The target was a HEPN domain-containing protein from Actinomycetota.

Target sequence: MSRNSGRTTVEYLLEVGRLKQLDPSGAAVTAEAILERASARLSTARAALTGGDVSGAFVNAYDAYRMSAESLLARQALRSTGGEGSHVTVEDAVSAQFSDQVAVFAKPTFERFRRTRHAAQYFDPGAPEITPADARWAIDTATGAVDGSRRINRRLGPFA

Starting minibinder: MTAGERKARQRRFAHRANRIFERAEARYDRAAARGENTYALEERVDRVGSILFEAIQGDWEPYEEEIRQ

Computed backbone of the complex, before any changes:
């Protein structure tokens, strides 16, 4: 059931130009490079949290999470188009295709990351701060995403 | 309503939602280029994007009134 939903979603996003297919040459190498960078961001996040930089830990974990999602599209020789909406395209495609295999790619998880980061960027005295619990959640979630993405990458090929 | 009619309505809704999404995205991009506050515009992009996601999955009806405009 969810596999049909994932294919339908990607096909629609391609049809309307929100995704584009790329030359599949080098897709596996590109996806692996992205995951290596994501792992480095997780290492930075853990060090930041140990050092007391809670917001730095969160931001680096979020970068790792986004990179793990991007790697799945890159492995398929897919790329999002557009400006701000490109993150929504990545979320939709990855959630529809893989949330049943990697639970942390469910839409609510993408939304929680965005809401937490967005709230923290305001200098409004009433705005919630990123807490150590938020940072720990982000690191655990991103770890699951990177690990899950790496496993799936081994089985993926260009989108067909 | 026949299965064909339902599929046609879903497709029309998804295309309308996609057009609204593209306009919301363009409004965000213009405001960002001007250095304006984009908080509400980002929320709108995210909202319409979520509706489009549900519509592609076949769950468009709850959002009909919101997107009809």
């Amino acid at each position: 059931m969810s596999r049909n939903s994932g294919r339908t979603t990607v096909e629609y996003l391609l049809e309307v130009g929100r995704l584009k297919q790329l030359d599949p040459s080098g897709a596996a190498v590109t996806a692996e490079a992205i995951l290596e960078r994501a792992s480095a961001r997780l290492s930075t996040a853990r060090a930041a949290l140990t050092g007391g930089d809670v917001s730095g830990a969160f931001v680096n974990a979020y970068d790792a999470y986004r990179m793990s999602a991007e790697s799945l599209l890159a492995r398929q020789a897919l790329r999002s188009t557009g400006g701000e909406g490109s993150h929504v395209t990545v979320e939709d495609a990855v959630s529809a295709q893989f949330s049943d295999q990697v639970a942390v790619f469910a839409k609510p998880t993408f939304e929680r990351f965005r809401r937490t980061r967005h709230a923290a960027q305001y200098f409004d005295p009433g705005a919630p701060e990123i807490t150590p619990a938020d940072a720990r959640w982000a690191i655990d979630t991103a770890t699951g995403a990177v690990d899950g993405s790496r496993r799936i990458n081994r089985r993926l090929g260009p989108f067909a | 309503m026949t299965a064909g009619e339902r599929k046609a309505r879903q497709r029309r809704f998804a295309h309308r939602a996609n057009r609204i999404f593209e306009r919301a995205e363009a409004r965000y991009d213009r405001a960002a280029a001007r250095g304006e506050n984009t908080y509400a515009l980002e929320e709108r992009v995210d909202r319409v994007g979520s509706i489009l996601f549900e519509a592609i999955q076949g769950d468009w009806e709850p959002y009909e009134e919101e997107i009809r405009q």

Every structure and outcome here came from computational prediction, and none was confirmed by experiment.

The first variant was Y28L, in binder helix 1. The starting design could not be placed reliably on the target, so the tyrosine's contacts were unknown. The variant came out ahead in the prediction and became the parent, the design on which further mutations were made. L28 rested against target E84, where a smaller side chain may have fitted more easily.

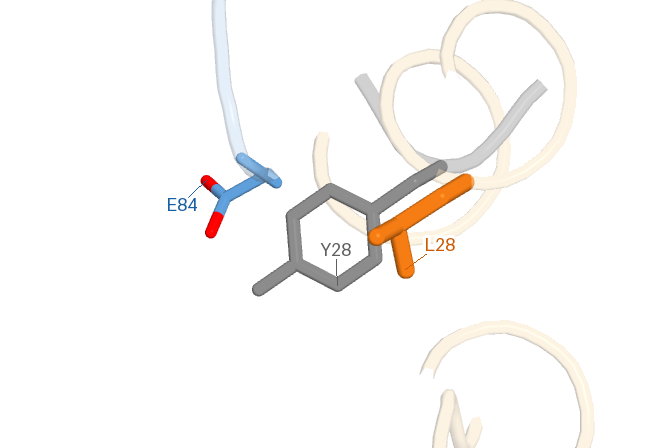
Y28L beside target E84, with the old side chain gray, the new one orange and target residues blue. The close-ups each come from a single predicted structure, whose polar contacts are dashed; the text counts only contacts that most of the models share.

D46L, in helix 2, replaced an aspartate that hydrogen-bonded to target H87 and formed a salt bridge with target R114. It was predicted to diminish binding greatly. No dependable pose remained, probably because leucine could not satisfy those polar partners.

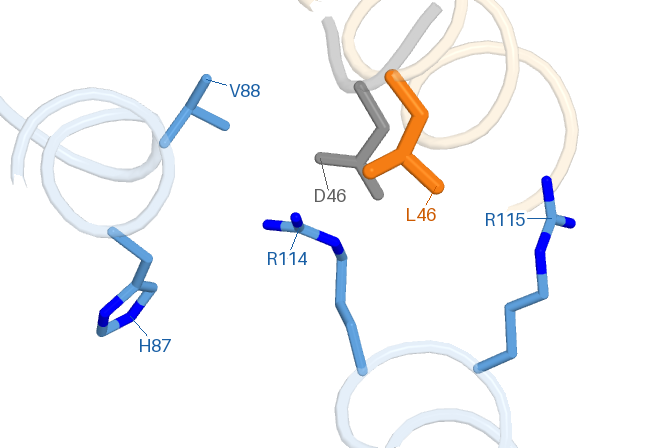
D46L with target H87, V88, R114 and R115.

S50D changed a helix 2 serine that had no consistent target contact. This was a better predicted binder and was kept. D50 formed salt bridges with target K107 and R114, which apparently outweighed repulsion from nearby target E111. Binder E43 also gained contact with target H118.

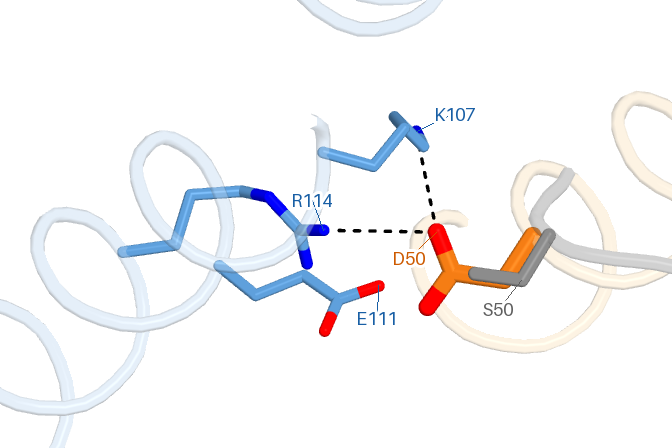
S50D with target K107, E111 and R114.

E25Y replaced a helix 1 glutamate that hydrogen-bonded to the backbone of target G83 and G85. The variant fell far behind in the prediction. It had no reliable placement, suggesting that a bulky ring could not stand in for the carboxylate against this loop.

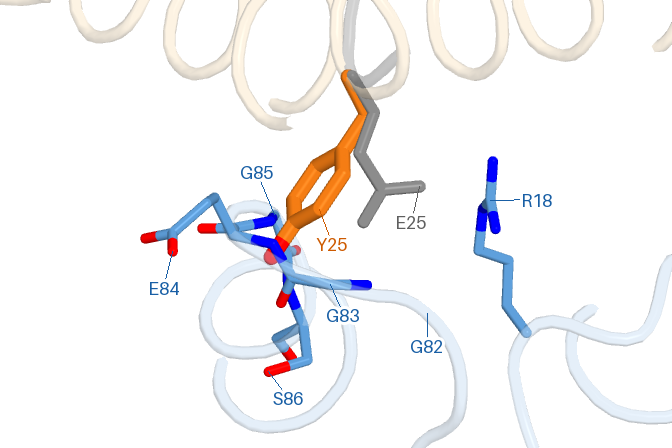
E25Y laid onto the parent's pose, near target R18, G83 and G85.

N18V altered a helix 1 asparagine lying against target V16. Predicted binding dropped sharply. Valine still touched V16, but binder A32 lost target E84, and binder Q57 lost a backbone hydrogen bond to target N4. The β-branched side chain may have disturbed how the helices sat.

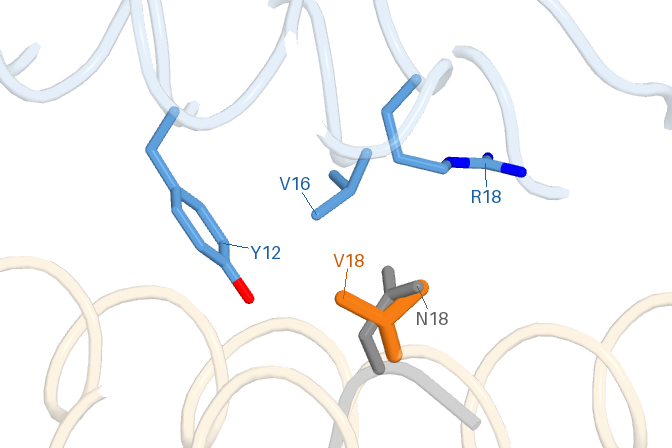
N18V with target Y12, V16 and R18.

F53H swapped the helix 2 ring that leaned on target D92 and K107. The prediction was essentially unchanged, and the parent kept F53. Histidine touched the same residues, so either ring seemed adequate.

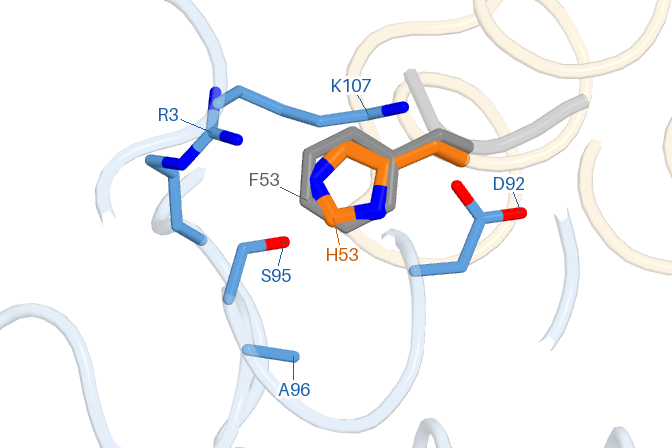
F53H with target D92, S95, A96 and K107.

A32V+D50R changed a helix 1 alanine touching target E84, along with the aspartate paired with target K107 and R114. The pair was predicted to boost binding and was carried forward. V32 stayed against E84, R50 lay along K107 and formed a salt bridge with target E111, and binder F53 reached target S95. This mixed-charge patch apparently offered a partner to either charge, though neither mutation could be credited alone.

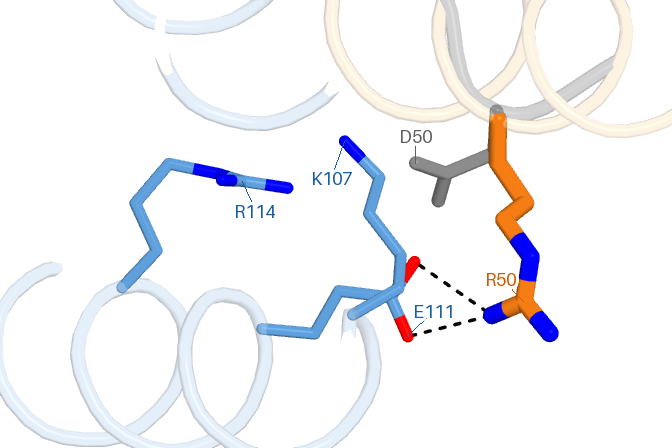
D50R with target K107, E111 and R114.

E25R+F53L replaced the glutamate bonded to target G83 and G85 and the phenylalanine contacting target D92, S95 and K107. The result was a far poorer predicted binder. No trustworthy pose emerged, and the charge reversal, the lost ring or both could have been responsible.

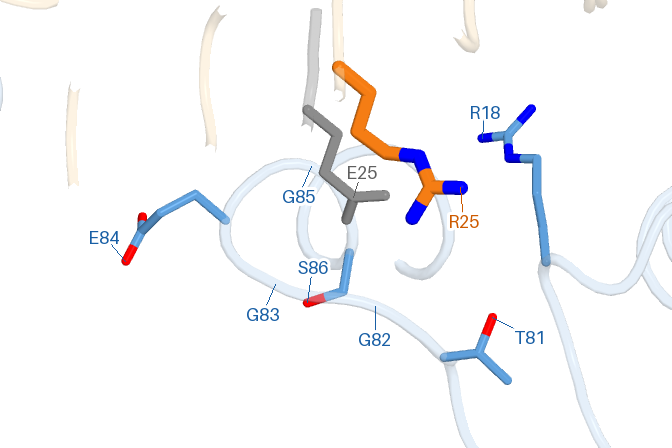
E25R with target R18 and the stretch from T81 to S86.

E25Y was then made on this parent, whose E25 still held the backbone of target G83 and G85. It came out far behind in the prediction. The binder shifted, with Y25 touching target G85 and V88 and hydrogen-bonding to H87. Binder N18, F21 and L28 lost target V16, G85 and E84, respectively, so accommodating the ring probably cost the original fit.

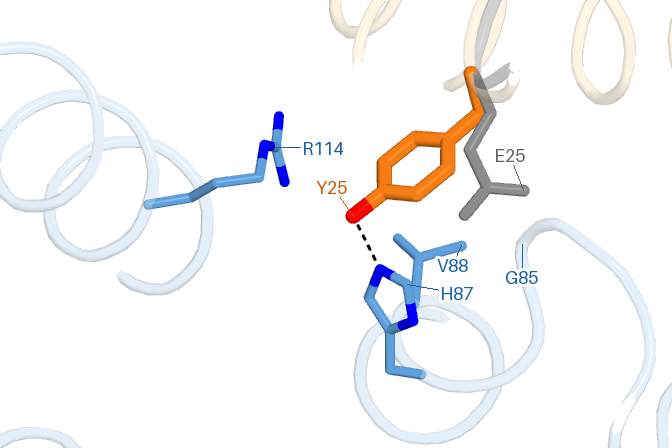
E25Y with the parent laid onto the new pose, near target G85, H87, V88 and R114.

F21L trimmed a helix 1 residue that touched target R18, G85 and V88. It came out ahead in the prediction and became the parent. L21 retained only R18, which now also hydrogen-bonded to binder N18. Binder E25 gave up its backbone bonds and paired with R18 as well. Removing the ring may have let these polar groups gather around the arginine.

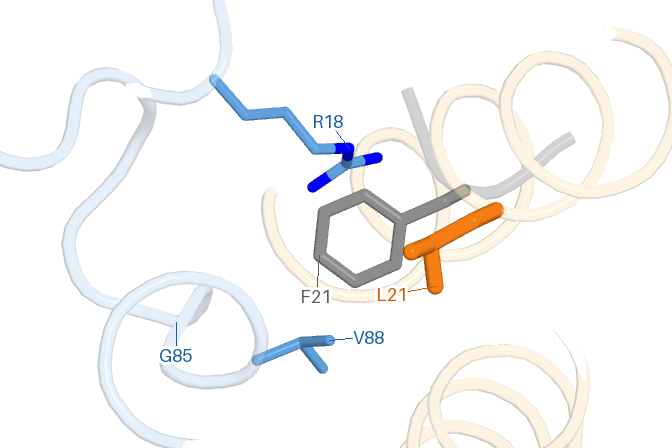
F21L with target R18, G85 and V88.

In the L21 background, E25Y replaced a glutamate now salt-bridged to target R18. The mutation was predicted to diminish binding severely. The pose moved, bringing Y25 against target H87, V88 and R114, with a hydrogen bond to the last, while binder L21 left R18 and binder N18 left target V16. The new contacts apparently did not repay those losses.

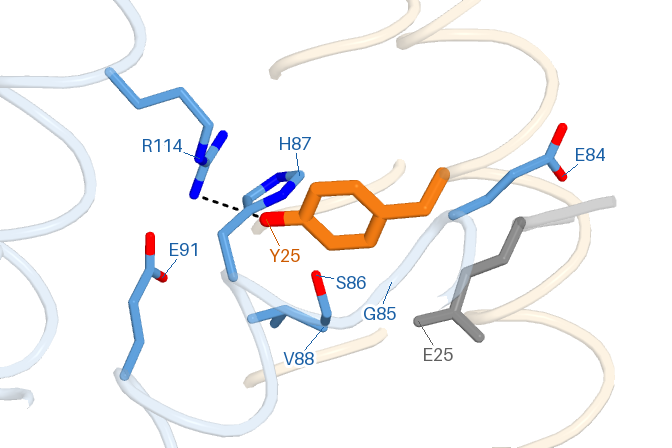
E25Y with target G85, H87, V88 and R114.

A14L enlarged a helix 1 alanine that met target Y12 through packing and a backbone hydrogen bond. It finished about level in the prediction and was not kept. Leucine preserved both interactions, although binder H15 lost its backbone bond to Y12. The extra bulk seemed to add little.

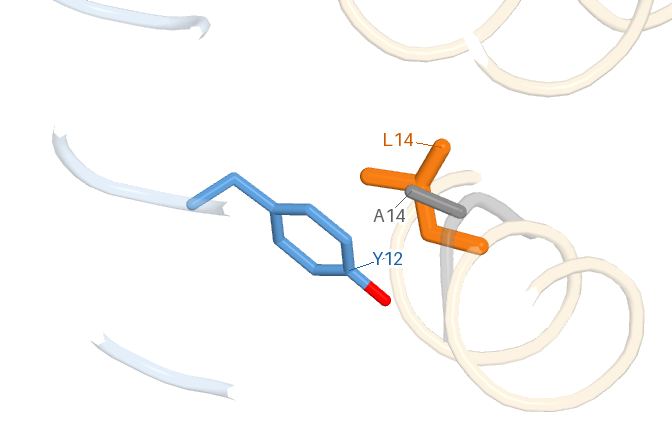
A14L beside target Y12.

E43P+I56N changed two helix 2 residues, a glutamate paired with target R115 and an isoleucine resting on target T9 and Y12. This was a poorer predicted binder. P43 made no lasting contact, while N56 kept both neighbors and added a backbone hydrogen bond with target N4. The lost salt bridge, proline's strain on the helix or reduced hydrophobicity could each have contributed.

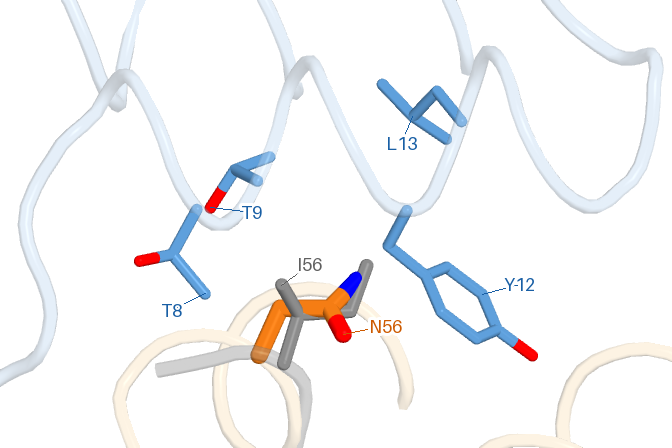
I56N with target T8, T9, Y12 and L13.

H15I replaced a helix 1 histidine that lay against target Y12 and hydrogen-bonded to it. The variant trailed far behind in the prediction. Only the backbone bond survived, and binder N18 lost target V16. The flat, polar ring probably suited Y12 in a way that isoleucine could not.

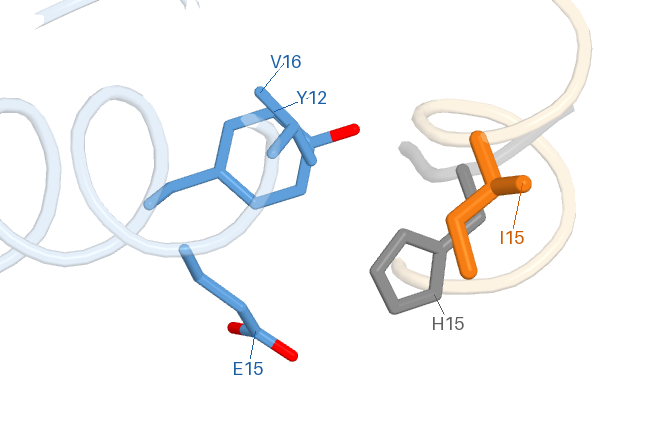
H15I with target Y12, E15 and V16.

G49H added a side chain where helix 2 only grazed target V88 and D92. It was a much poorer predicted binder. Histidine contacted both and hydrogen-bonded to target D92 and K107, so the contacts did not explain the drop. Crowding was one possibility.

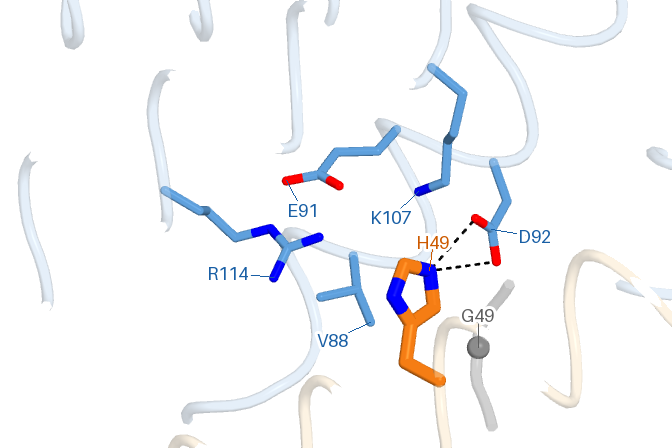
G49H with target V88, D92 and K107.

Q57H altered a glutamine late in helix 2 that lay against target R3. Predicted binding diminished steeply. H57 instead hydrogen-bonded to target S5 and T9 and touched A96, perhaps a poor trade for the R3 contact.

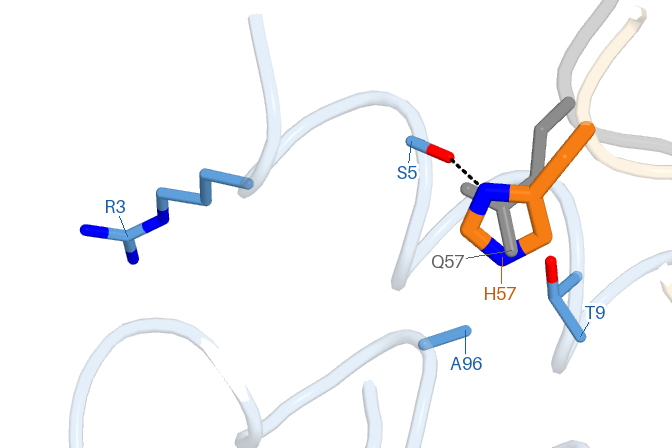
Q57H with target R3, S5, T9 and A96.

E25L put an aliphatic side chain in place of the glutamate paired with target R18. It came out behind in the prediction. L25 settled on target G85 and V88 as the binder shifted. Binder E42 gained a salt bridge with target R114, but binder N18, L21 and Y39 lost target V16, R18 and H118. Since leucine also fell short, the carboxylate itself probably mattered.

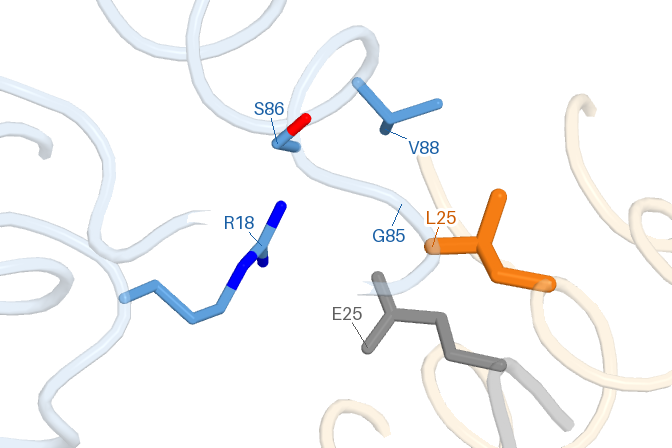
E25L with target R18, G85, S86 and V88.

D46N neutralized the helix 2 aspartate salt-bridged to target R114. Predicted binding held about steady, and the parent stayed. N46 still lay against R114 and hydrogen-bonded to it, while binder V32 regained target E84. Taken with D46L, this suggested that polar bonding mattered more here than charge.

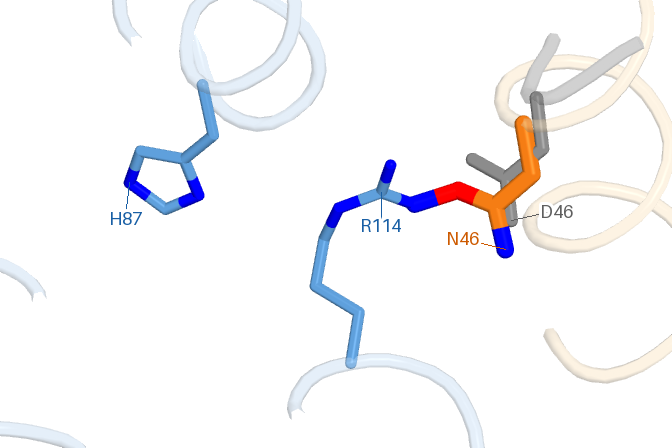
D46N with target H87 and R114.

The best design overall was the F21L variant, carrying F21L+Y28L+A32V+S50R relative to the start. It was a far better predicted binder than the starting design, with a confidently modelled interface.

Final sequence: MTAGERKARQRRFAHRANRILERAEARLDRAVARGENTYALEERVDRVGRILFEAIQGDWEPYEEEIRQ

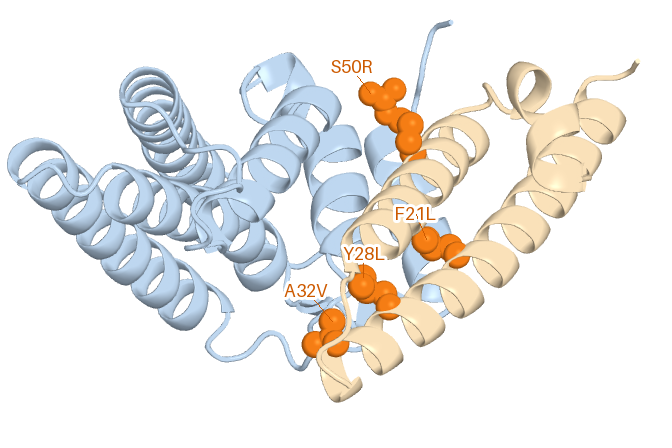
The final complex, with the target pale blue, the binder pale orange and side chains that differ from the start as orange spheres.

On binder helix 1, the predictions favored histidine at 15 against target Y12, and asparagine at 18, leucine at 21 and glutamate at 25 around target R18. Position 14 accepted alanine or leucine, and leucine was preferred to tyrosine at 28.

On helix 2, they favored aspartate or asparagine at 46 for target R114, a charged residue at 50 for the target's K107 and E111 patch, and glutamine at 57 beside target R3. Either phenylalanine or histidine served at 53. The final model also paired binder R11 with target E15, binder E43 with target R115, and binder E54 and D59 with target R3, though none of these salt bridges was tested alone.

The predictions disfavored hydrophobic replacements at binder positions 15, 18, 25 and 46, and histidine in place of G49 or Q57, even where the replacement made new contacts.